The target is pyrroloquinoline quinone biosynthesis protein PqqD from Paenibacillus wynnii.

Target sequence: MIISDKIKRKPGLDLTQMDGEWILLDADLCVVTRLNETGGRIVELLDQELTPGELAERLASEYEITLEQAQADLKRYLSTLSEAGLLDKRYEG

Starting nanobody, numbered sequentially along its chain: QVQLVQSGGGLVQAGGSLRLSCAASVRISSSDYTGWYRQAPGKQRELVADIIDDDVIRYADSGKGRFTISRDNAKNTVYLQMNRLKPEDTAVYYCHANDPKRRGGDAWGQGTQVTVSS

In silico complex, binder last:
């Protein structure tokens, strides 16, 4: 097992933003996922592999919230995204 | 133990609509998984739609633009609105709930038959 601090979204996802929501097409599973604004932004940023710390700093800056609040929100969203199968399993440690 | 009781199925002509309901015996929180699956004769059970939590909703491509999942956590009930039904939607529909904080704690409804005549 390779231990990694980085996270990345599942390959092959197509993202479209509309009306404050994100529509995510996963052709492998033949499903469409609707995400709220923050969840979709996280998936968009994870086109690159990032650490949770890097991701939290980006969210804190973009949404003008404290780093502590961004970390708490991120923990919840990452857990949800993992449950939805949207994270690359090679990075899930 | 969580009990899920389904209602709302039946026979409908193609192009029609049905609304399925699934009532839970315990409170559903915003972080709980709830979803709808279906199984046609001779096929594997497949996802129709689910709510991973209140912020993340998935729909199978087969119901593209026709099905809407929703839930009322205060009423402990999850719904599946099915519009523009096709004969291919004929199946037994099952609701599913899981408390992510509880080990081994998932529950399935009893199943309801949906039959769409052409």
């Amino acid at each position: 097992m390779i231990i990694s601090d980085k996270i990345k979204r599942k390959p092959g996802l197509d993202l479209t933003q509309m009306d404050g929501e994100w529509i995510l097409l996963d052709a492998d599973l033949c499903v469409v996922t609707r995400l709220n604004e923050t969840g979709g932004r996280i998936v968009e940023l994870l086109d690159q592999e990032l650490t949770p710390g890097e991701l939290a700093e980006r969210l804190a800056s973009e949404y003008e919230i404290t780093l502590e609040q961004a970390q708490a929100d991120l923990k919840r969203y990452l857990s949800t995204l993992s449950e939805a199968g949207l994270l690359d399993k090679r990075y899930e440690g | 133990q969580v009990q899920l009781v389904q209602s709302g199925g039946g026979l409908v002509q193609a192009g029609g609509s049905l609304r399925l309901s699934c009532a839970a015996s315990v409170r559903i929180s915003s972080s709980d998984y709830t979803g709808w699956y279906r199984q046609a004769p001779g096929k594997q059970r497949e996802l129709v739609a689910d709510i991973i939590d209140d912020d993340v909703i998935r729909y199978a491509d087969s119901g593209k633009g026709r099905f809407t999942i929703s839930r009322d956590n205060a009423k402990n009930t999850v719904y599946l609105q099915m519009n523009r039904l096709k004969p291919e939607d004929t199946a037994v529909y099952y609701c599913h709930a899981n408390d992510p904080k509880r080990r081994g704690g998932d529950a399935w409804g009893q199943g309801t038959q949906v039959t769409v005549s052409s």

All structures and binding effects described here come from a prediction model, not from laboratory measurement.

## Round 1: I57R and Y59Q

The CDR2 mutations I57R and Y59Q are together predicted to be harmful. In the starting design, our first baseline, binder I57 and Y59 form backbone hydrogen bonds with target strand residues R34 and V32, respectively, and Y59 also rests against R34. The variant cannot be placed reliably, and neither mutation can be blamed alone. Both are dropped.

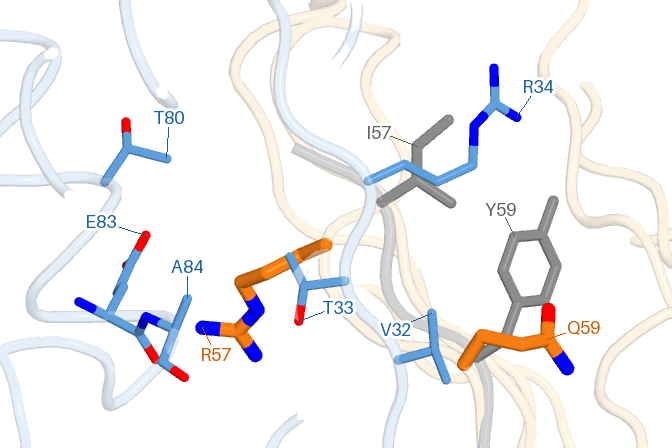
I57R and Y59Q overlaid on the earlier pose near target V32, T33 and R34, with old side chains gray, new ones orange and target residues blue. These views use one predicted model apiece and draw its polar contacts as dashes; the text goes by what most predictions agree on, which may be fewer bonds.

## Round 2: V56Y

V56Y underperforms the baseline in silico. Binder V56 sits against target L35, on the strand, and T80, on a helix. With tyrosine there, no dependable binding arrangement emerges, perhaps because the large ring and its hydroxyl fit poorly between the two. Valine stays.

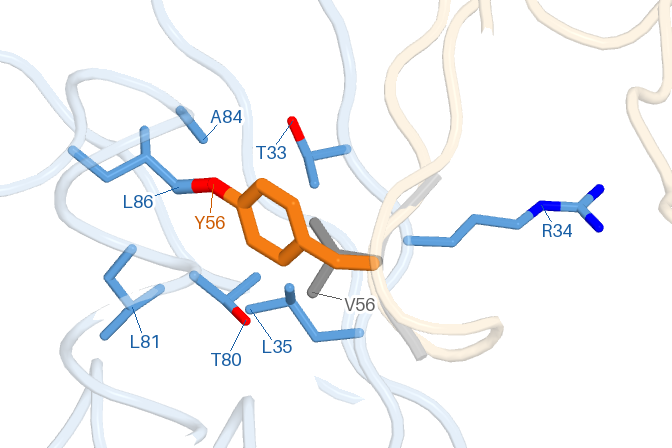
V56Y beside target L35, T80 and A84.

## Round 3: D53F

D53F gives a poorer predicted binder. Binder D53 touches target T80 and hydrogen-bonds to it, whereas the phenylalanine variant has no clear placement. Trading a small polar group for a bulky ring that cannot make that bond may explain the loss, and the baseline is unchanged.

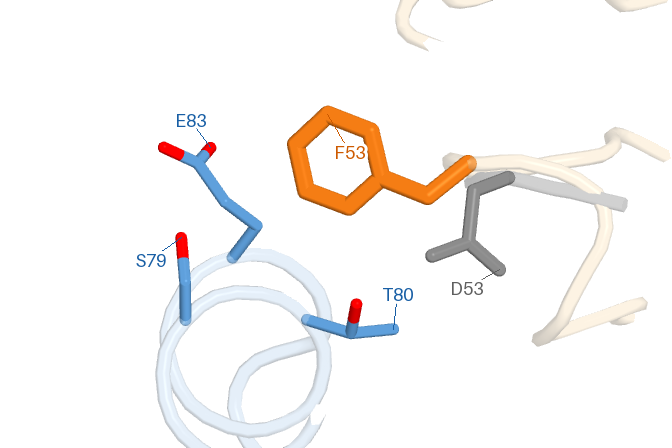
D53F near target S79, T80 and E83.

## Round 4: D55L and I57W

With D55L and I57W, the nanobody is expected to be a stronger binder. Where binder D55 touches target N36 and Y77, L55 forms a backbone hydrogen bond with N36 and nestles against G39, Y77 and T80. Binder W57 keeps the backbone bond to target R34 and adds packing against R34 and N36.

Nearby, binder D53 reaches target R76, binder K64 meets target V32, and binder V56 trades target T80 for A84. Leucine plausibly suits the aromatic surface of Y77 better than a charged group does, but this round cannot separate the mutations. Both enter the baseline.

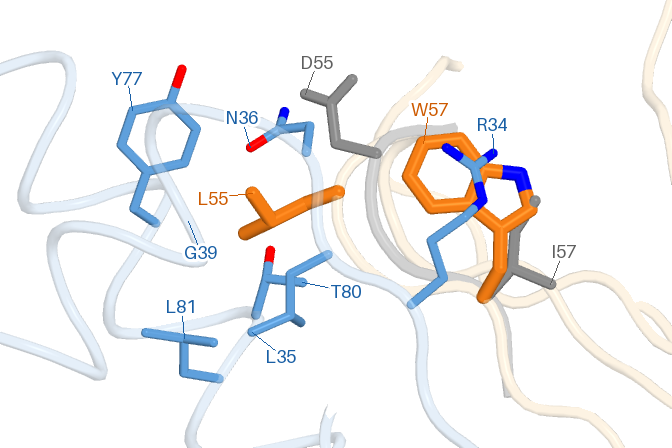
D55L and I57W with target R34, N36, G39, Y77 and T80.

## Round 5: W57S

W57S is predicted to be harmless, leaving the design about level with the baseline. Serine retains the backbone bond to target R34 but gives up the ring's contacts with R34 and N36. Binder D54 gains a salt bridge to target R76, while binder D53 loses its packing against the helix.

The tryptophan ring thus seems dispensable here, which points indirectly to D55L as the source of the previous gain. W57 is retained.

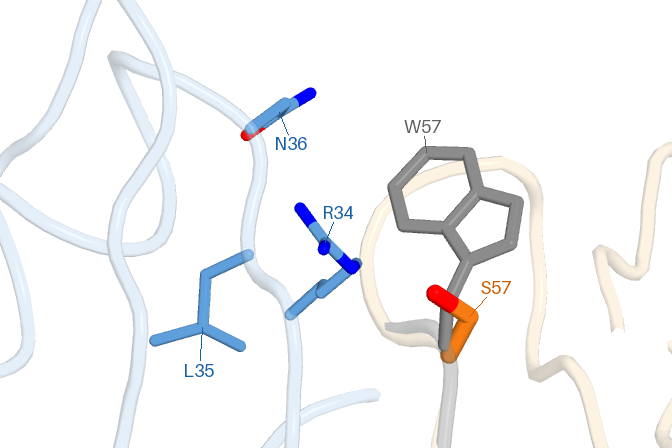
W57S alongside target R34, L35 and N36.

## Round 6: D54G and R58Y

Combining D54G with R58Y yields a much poorer predicted binder. In the baseline, binder D54 only grazes target N36, and binder R58 lies against target T33. The variant's position on the target is uncertain. Glycine could loosen the loop, or tyrosine could be a poor substitute for arginine, but the pair leaves this open. Neither is kept.

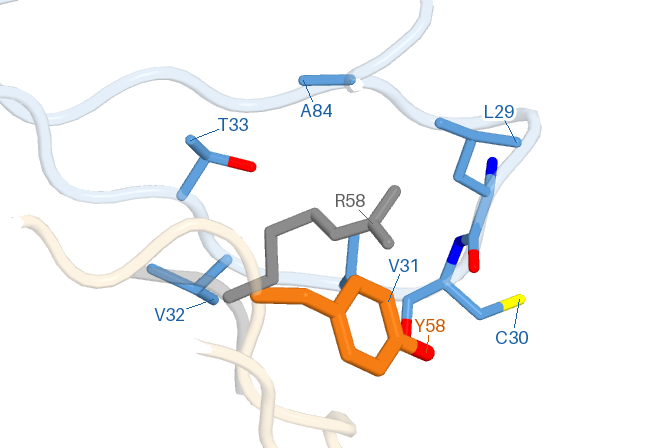
R58Y overlaid on the earlier pose, near target V31, T33 and A84.

## Round 7: R58G

On its own, R58G is predicted to be very harmful. It removes the side chain that meets target T33, and no convincing complex results. Binder position 58 lies between two residues that pair with the target's backbone, so glycine may cost both a contact and the stiffness of that segment. R58 stays.

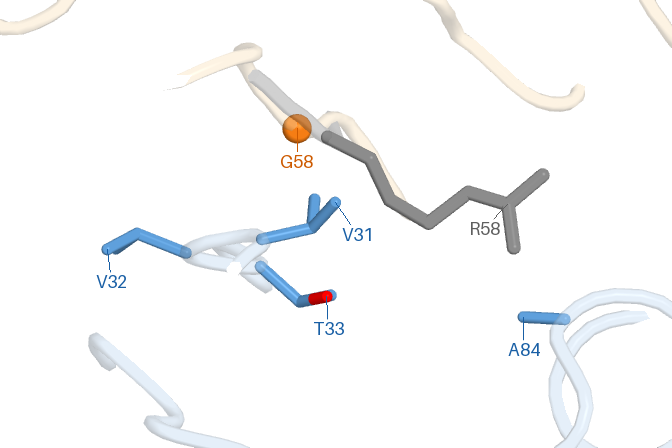
R58G with target V31, V32, T33 and A84.

## Round 8: V56L

V56L outperforms the baseline in silico. Valine contacts target L35 and A84, and leucine keeps both while extending to T33 and T80. Binder L55 also gains contact with target R76. The extra carbon probably fills the space between strand and helix more completely while keeping it nonpolar. L56 is carried forward.

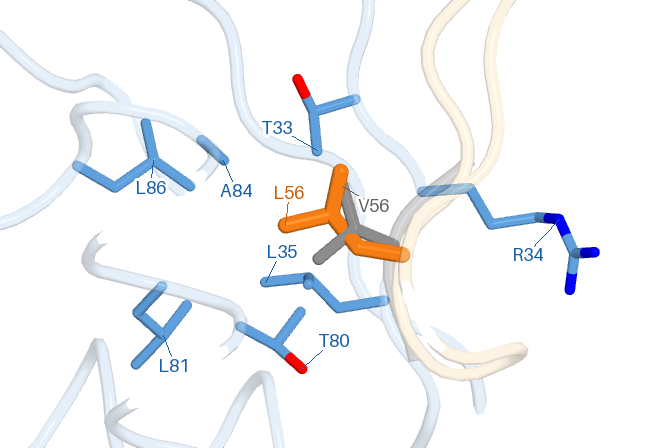
V56L among target T33, L35, T80 and A84.

## Round 9: L56S

The L56S variant is expected to be a far weaker binder. Leucine spans target T33, L35, T80 and A84, but with serine the model finds no trustworthy arrangement. A short, polar side chain would leave this largely hydrophobic space unfilled, a likely reason for the loss. The baseline keeps L56.

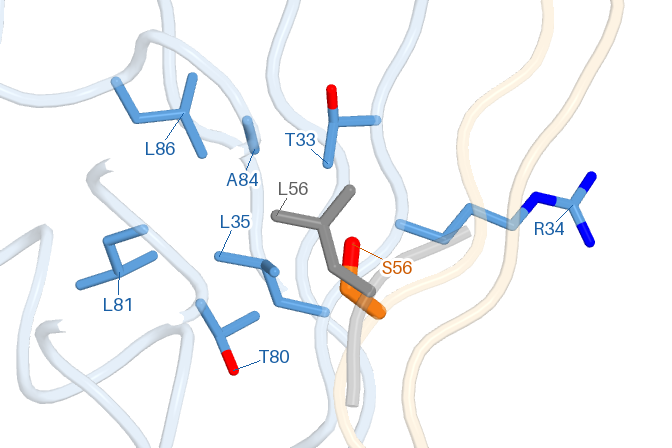
L56S facing target T33, L35, T80 and A84.

## Round 10: L56Y

L56Y underperforms in silico by a wide margin. Tyrosine still touches target T33, L35 and A84, but exchanges T80 for L86, and binder R58 shifts from target T33 to V31. The ring may be too large to fit without disturbing its neighbors, consistent with round 2. Reaching a new residue need not improve a fit, and leucine remains.

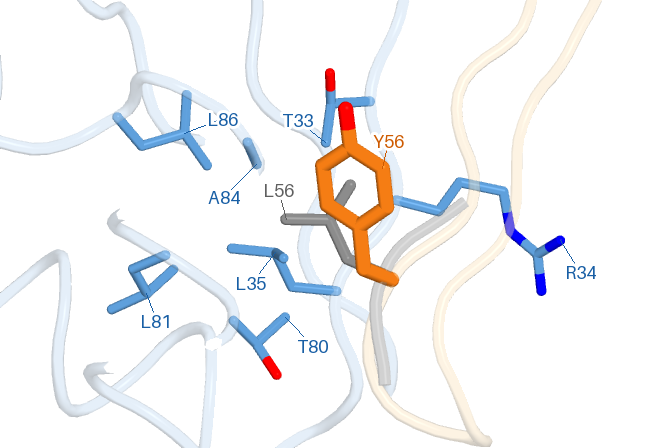
L56Y surrounded by target T33, L35, A84 and L86.

## Round 11: I52V

I52V is predicted to be helpful. Binder I52 contacts target T80, E83 and A84, while the smaller valine touches only T80. Other loops make new contacts, however: binder Y33 in CDR1 hydrogen-bonds to the backbone of target T80, and binder P100 in CDR3 meets target E83. Trimming one side chain may let its neighbors settle against the helix. V52 joins the baseline.

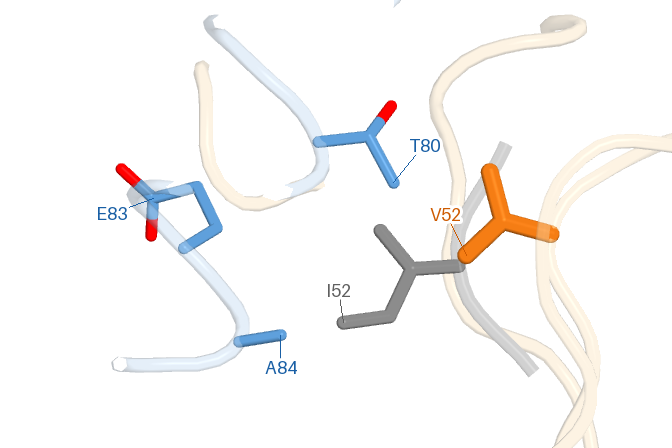
I52V next to target T80, E83 and A84.

## Round 12: D32R and W57T

D32R and W57T together make a poorer predicted binder. Binder D32 has no consistent partner, whereas R32 hydrogen-bonds to target S79 and forms a salt bridge with E83. Binder T57 preserves the backbone bond to target R34 but loses tryptophan's packing across R34, L35 and N36.

Meanwhile, binder Y33 swaps its bonds to the backbone of target T80 and A84 for one to E83. Binder D53 trades a salt bridge with target R76 for a hydrogen bond to T80, and binder Y59 gains contact with target R34. This round alone cannot assign the loss, and the pair is set aside.

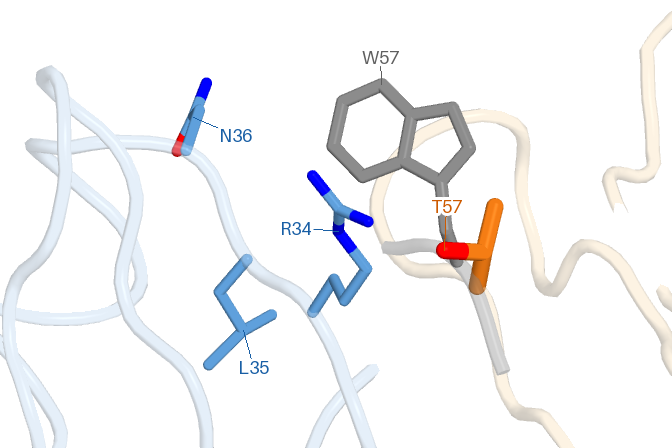
W57T beside target R34, L35 and N36.

## Round 13: D32R and Y59R

Pairing D32R with Y59R is predicted to be strongly harmful. In the baseline, binder D32 makes no lasting contact, and binder Y59 pairs its backbone with that of target V32. The variant is placed too uncertainly to show what either arginine does, and the baseline stands.

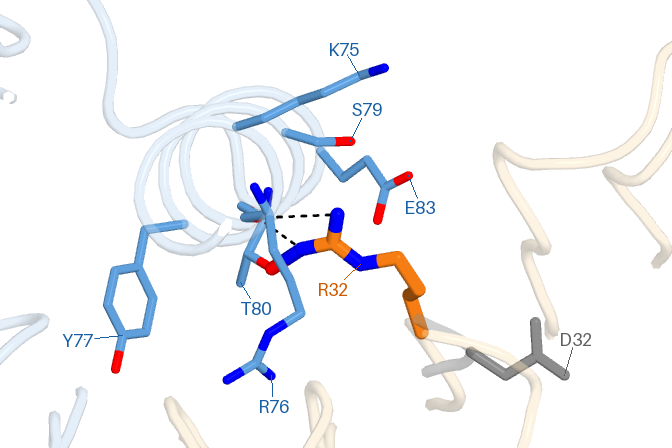
D32R near target R76, S79, T80 and E83.

## Round 14: Y33R

Y33R performs about as well as the baseline in silico. Binder Y33 hydrogen-bonds to the backbone of target T80 and A84 and leans on E83, while arginine merely brushes E83. The contacts do not explain why this costs so little, and the result cautions against crediting round 11 to tyrosine's hydrogen bond alone. Y33 is kept.

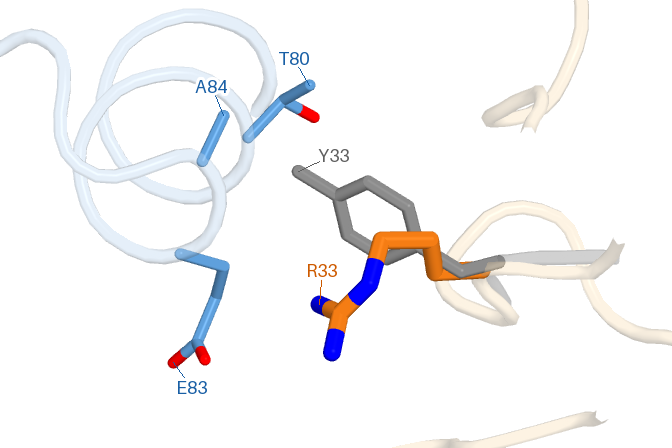
Y33R with target T80, E83 and A84.

## Round 15: D32R

D32R alone is predicted to be harmless, with no clear gain, and is not adopted. Binder R32 again engages target S79 and E83, while binder Y33 loses its bonds to the target backbone and binder D53 its bridge to target R76, each finding another partner. The gains and losses appear to cancel.

This implicates W57T in round 12, at least alongside R32. Since serine is tolerated there on an earlier baseline, loss of the ring may not be the whole explanation.

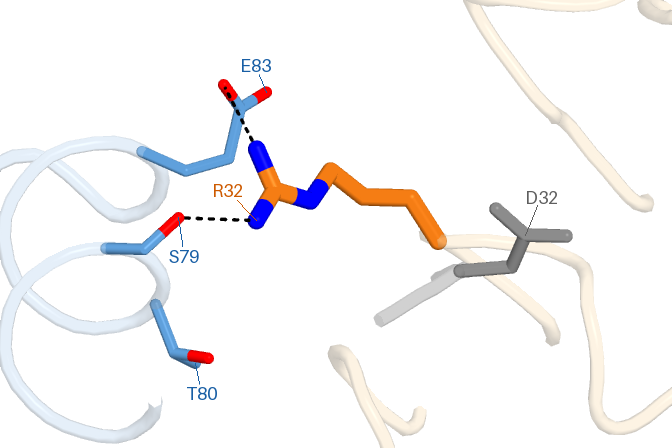
D32R facing target S79, T80 and E83.

## Round 16: Y59R

With Y59R alone, the nanobody is expected to be a much weaker binder, enough to account for round 13. Binder Y59 makes a backbone bond to target V32, and the arginine variant has no reliable bound position. Arginine could in principle form the same bond, so the side chain probably matters, perhaps by supporting the strand or through its proximity to positively charged target R34. Tyrosine stays.

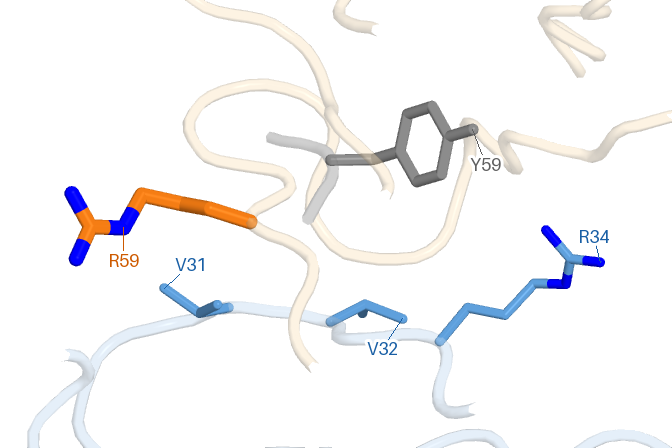
Y59R alongside target V31, V32 and R34.

## The resulting design

The best design carries I52V, D55L, V56L and I57W, and is a far better predicted binder than the starting nanobody, with a confidently modelled interface.

Final sequence: QVQLVQSGGGLVQAGGSLRLSCAASVRISSSDYTGWYRQAPGKQRELVADIVDDLLWRYADSGKGRFTISRDNAKNTVYLQMNRLKPEDTAVYYCHANDPKRRGGDAWGQGTQVTVSS

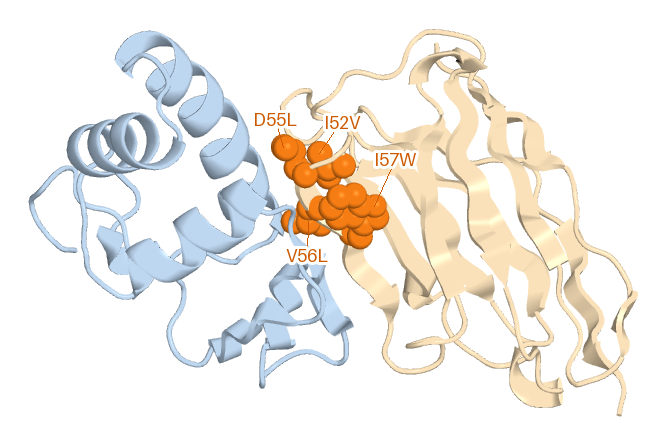
The whole final complex, with the target pale blue, the binder pale orange and side chains that differ from the start as orange spheres.

## What this target wants

The predictions favor a binder that runs CDR2 along the target's strand, with binder L55, W57, Y59 and framework D61 making backbone bonds to target N36, R34, V32 and C30, respectively. They also favor nonpolar side chains of the appropriate size facing the helix: leucine at binder position 56, valine at 52 and probably leucine at 55. Binder D53 and D54 supply negative charge opposite target R76.

The modelled interface does best when binder R58 and Y59 are preserved. Binder position 57 accepts tryptophan or serine, though threonine looks unfavorable, and arginine at binder 32 or 33 brings no net benefit. The changes the predictions disfavor most clearly are serine or tyrosine at 56, glycine at 58 and arginine at 59, followed by phenylalanine at 53.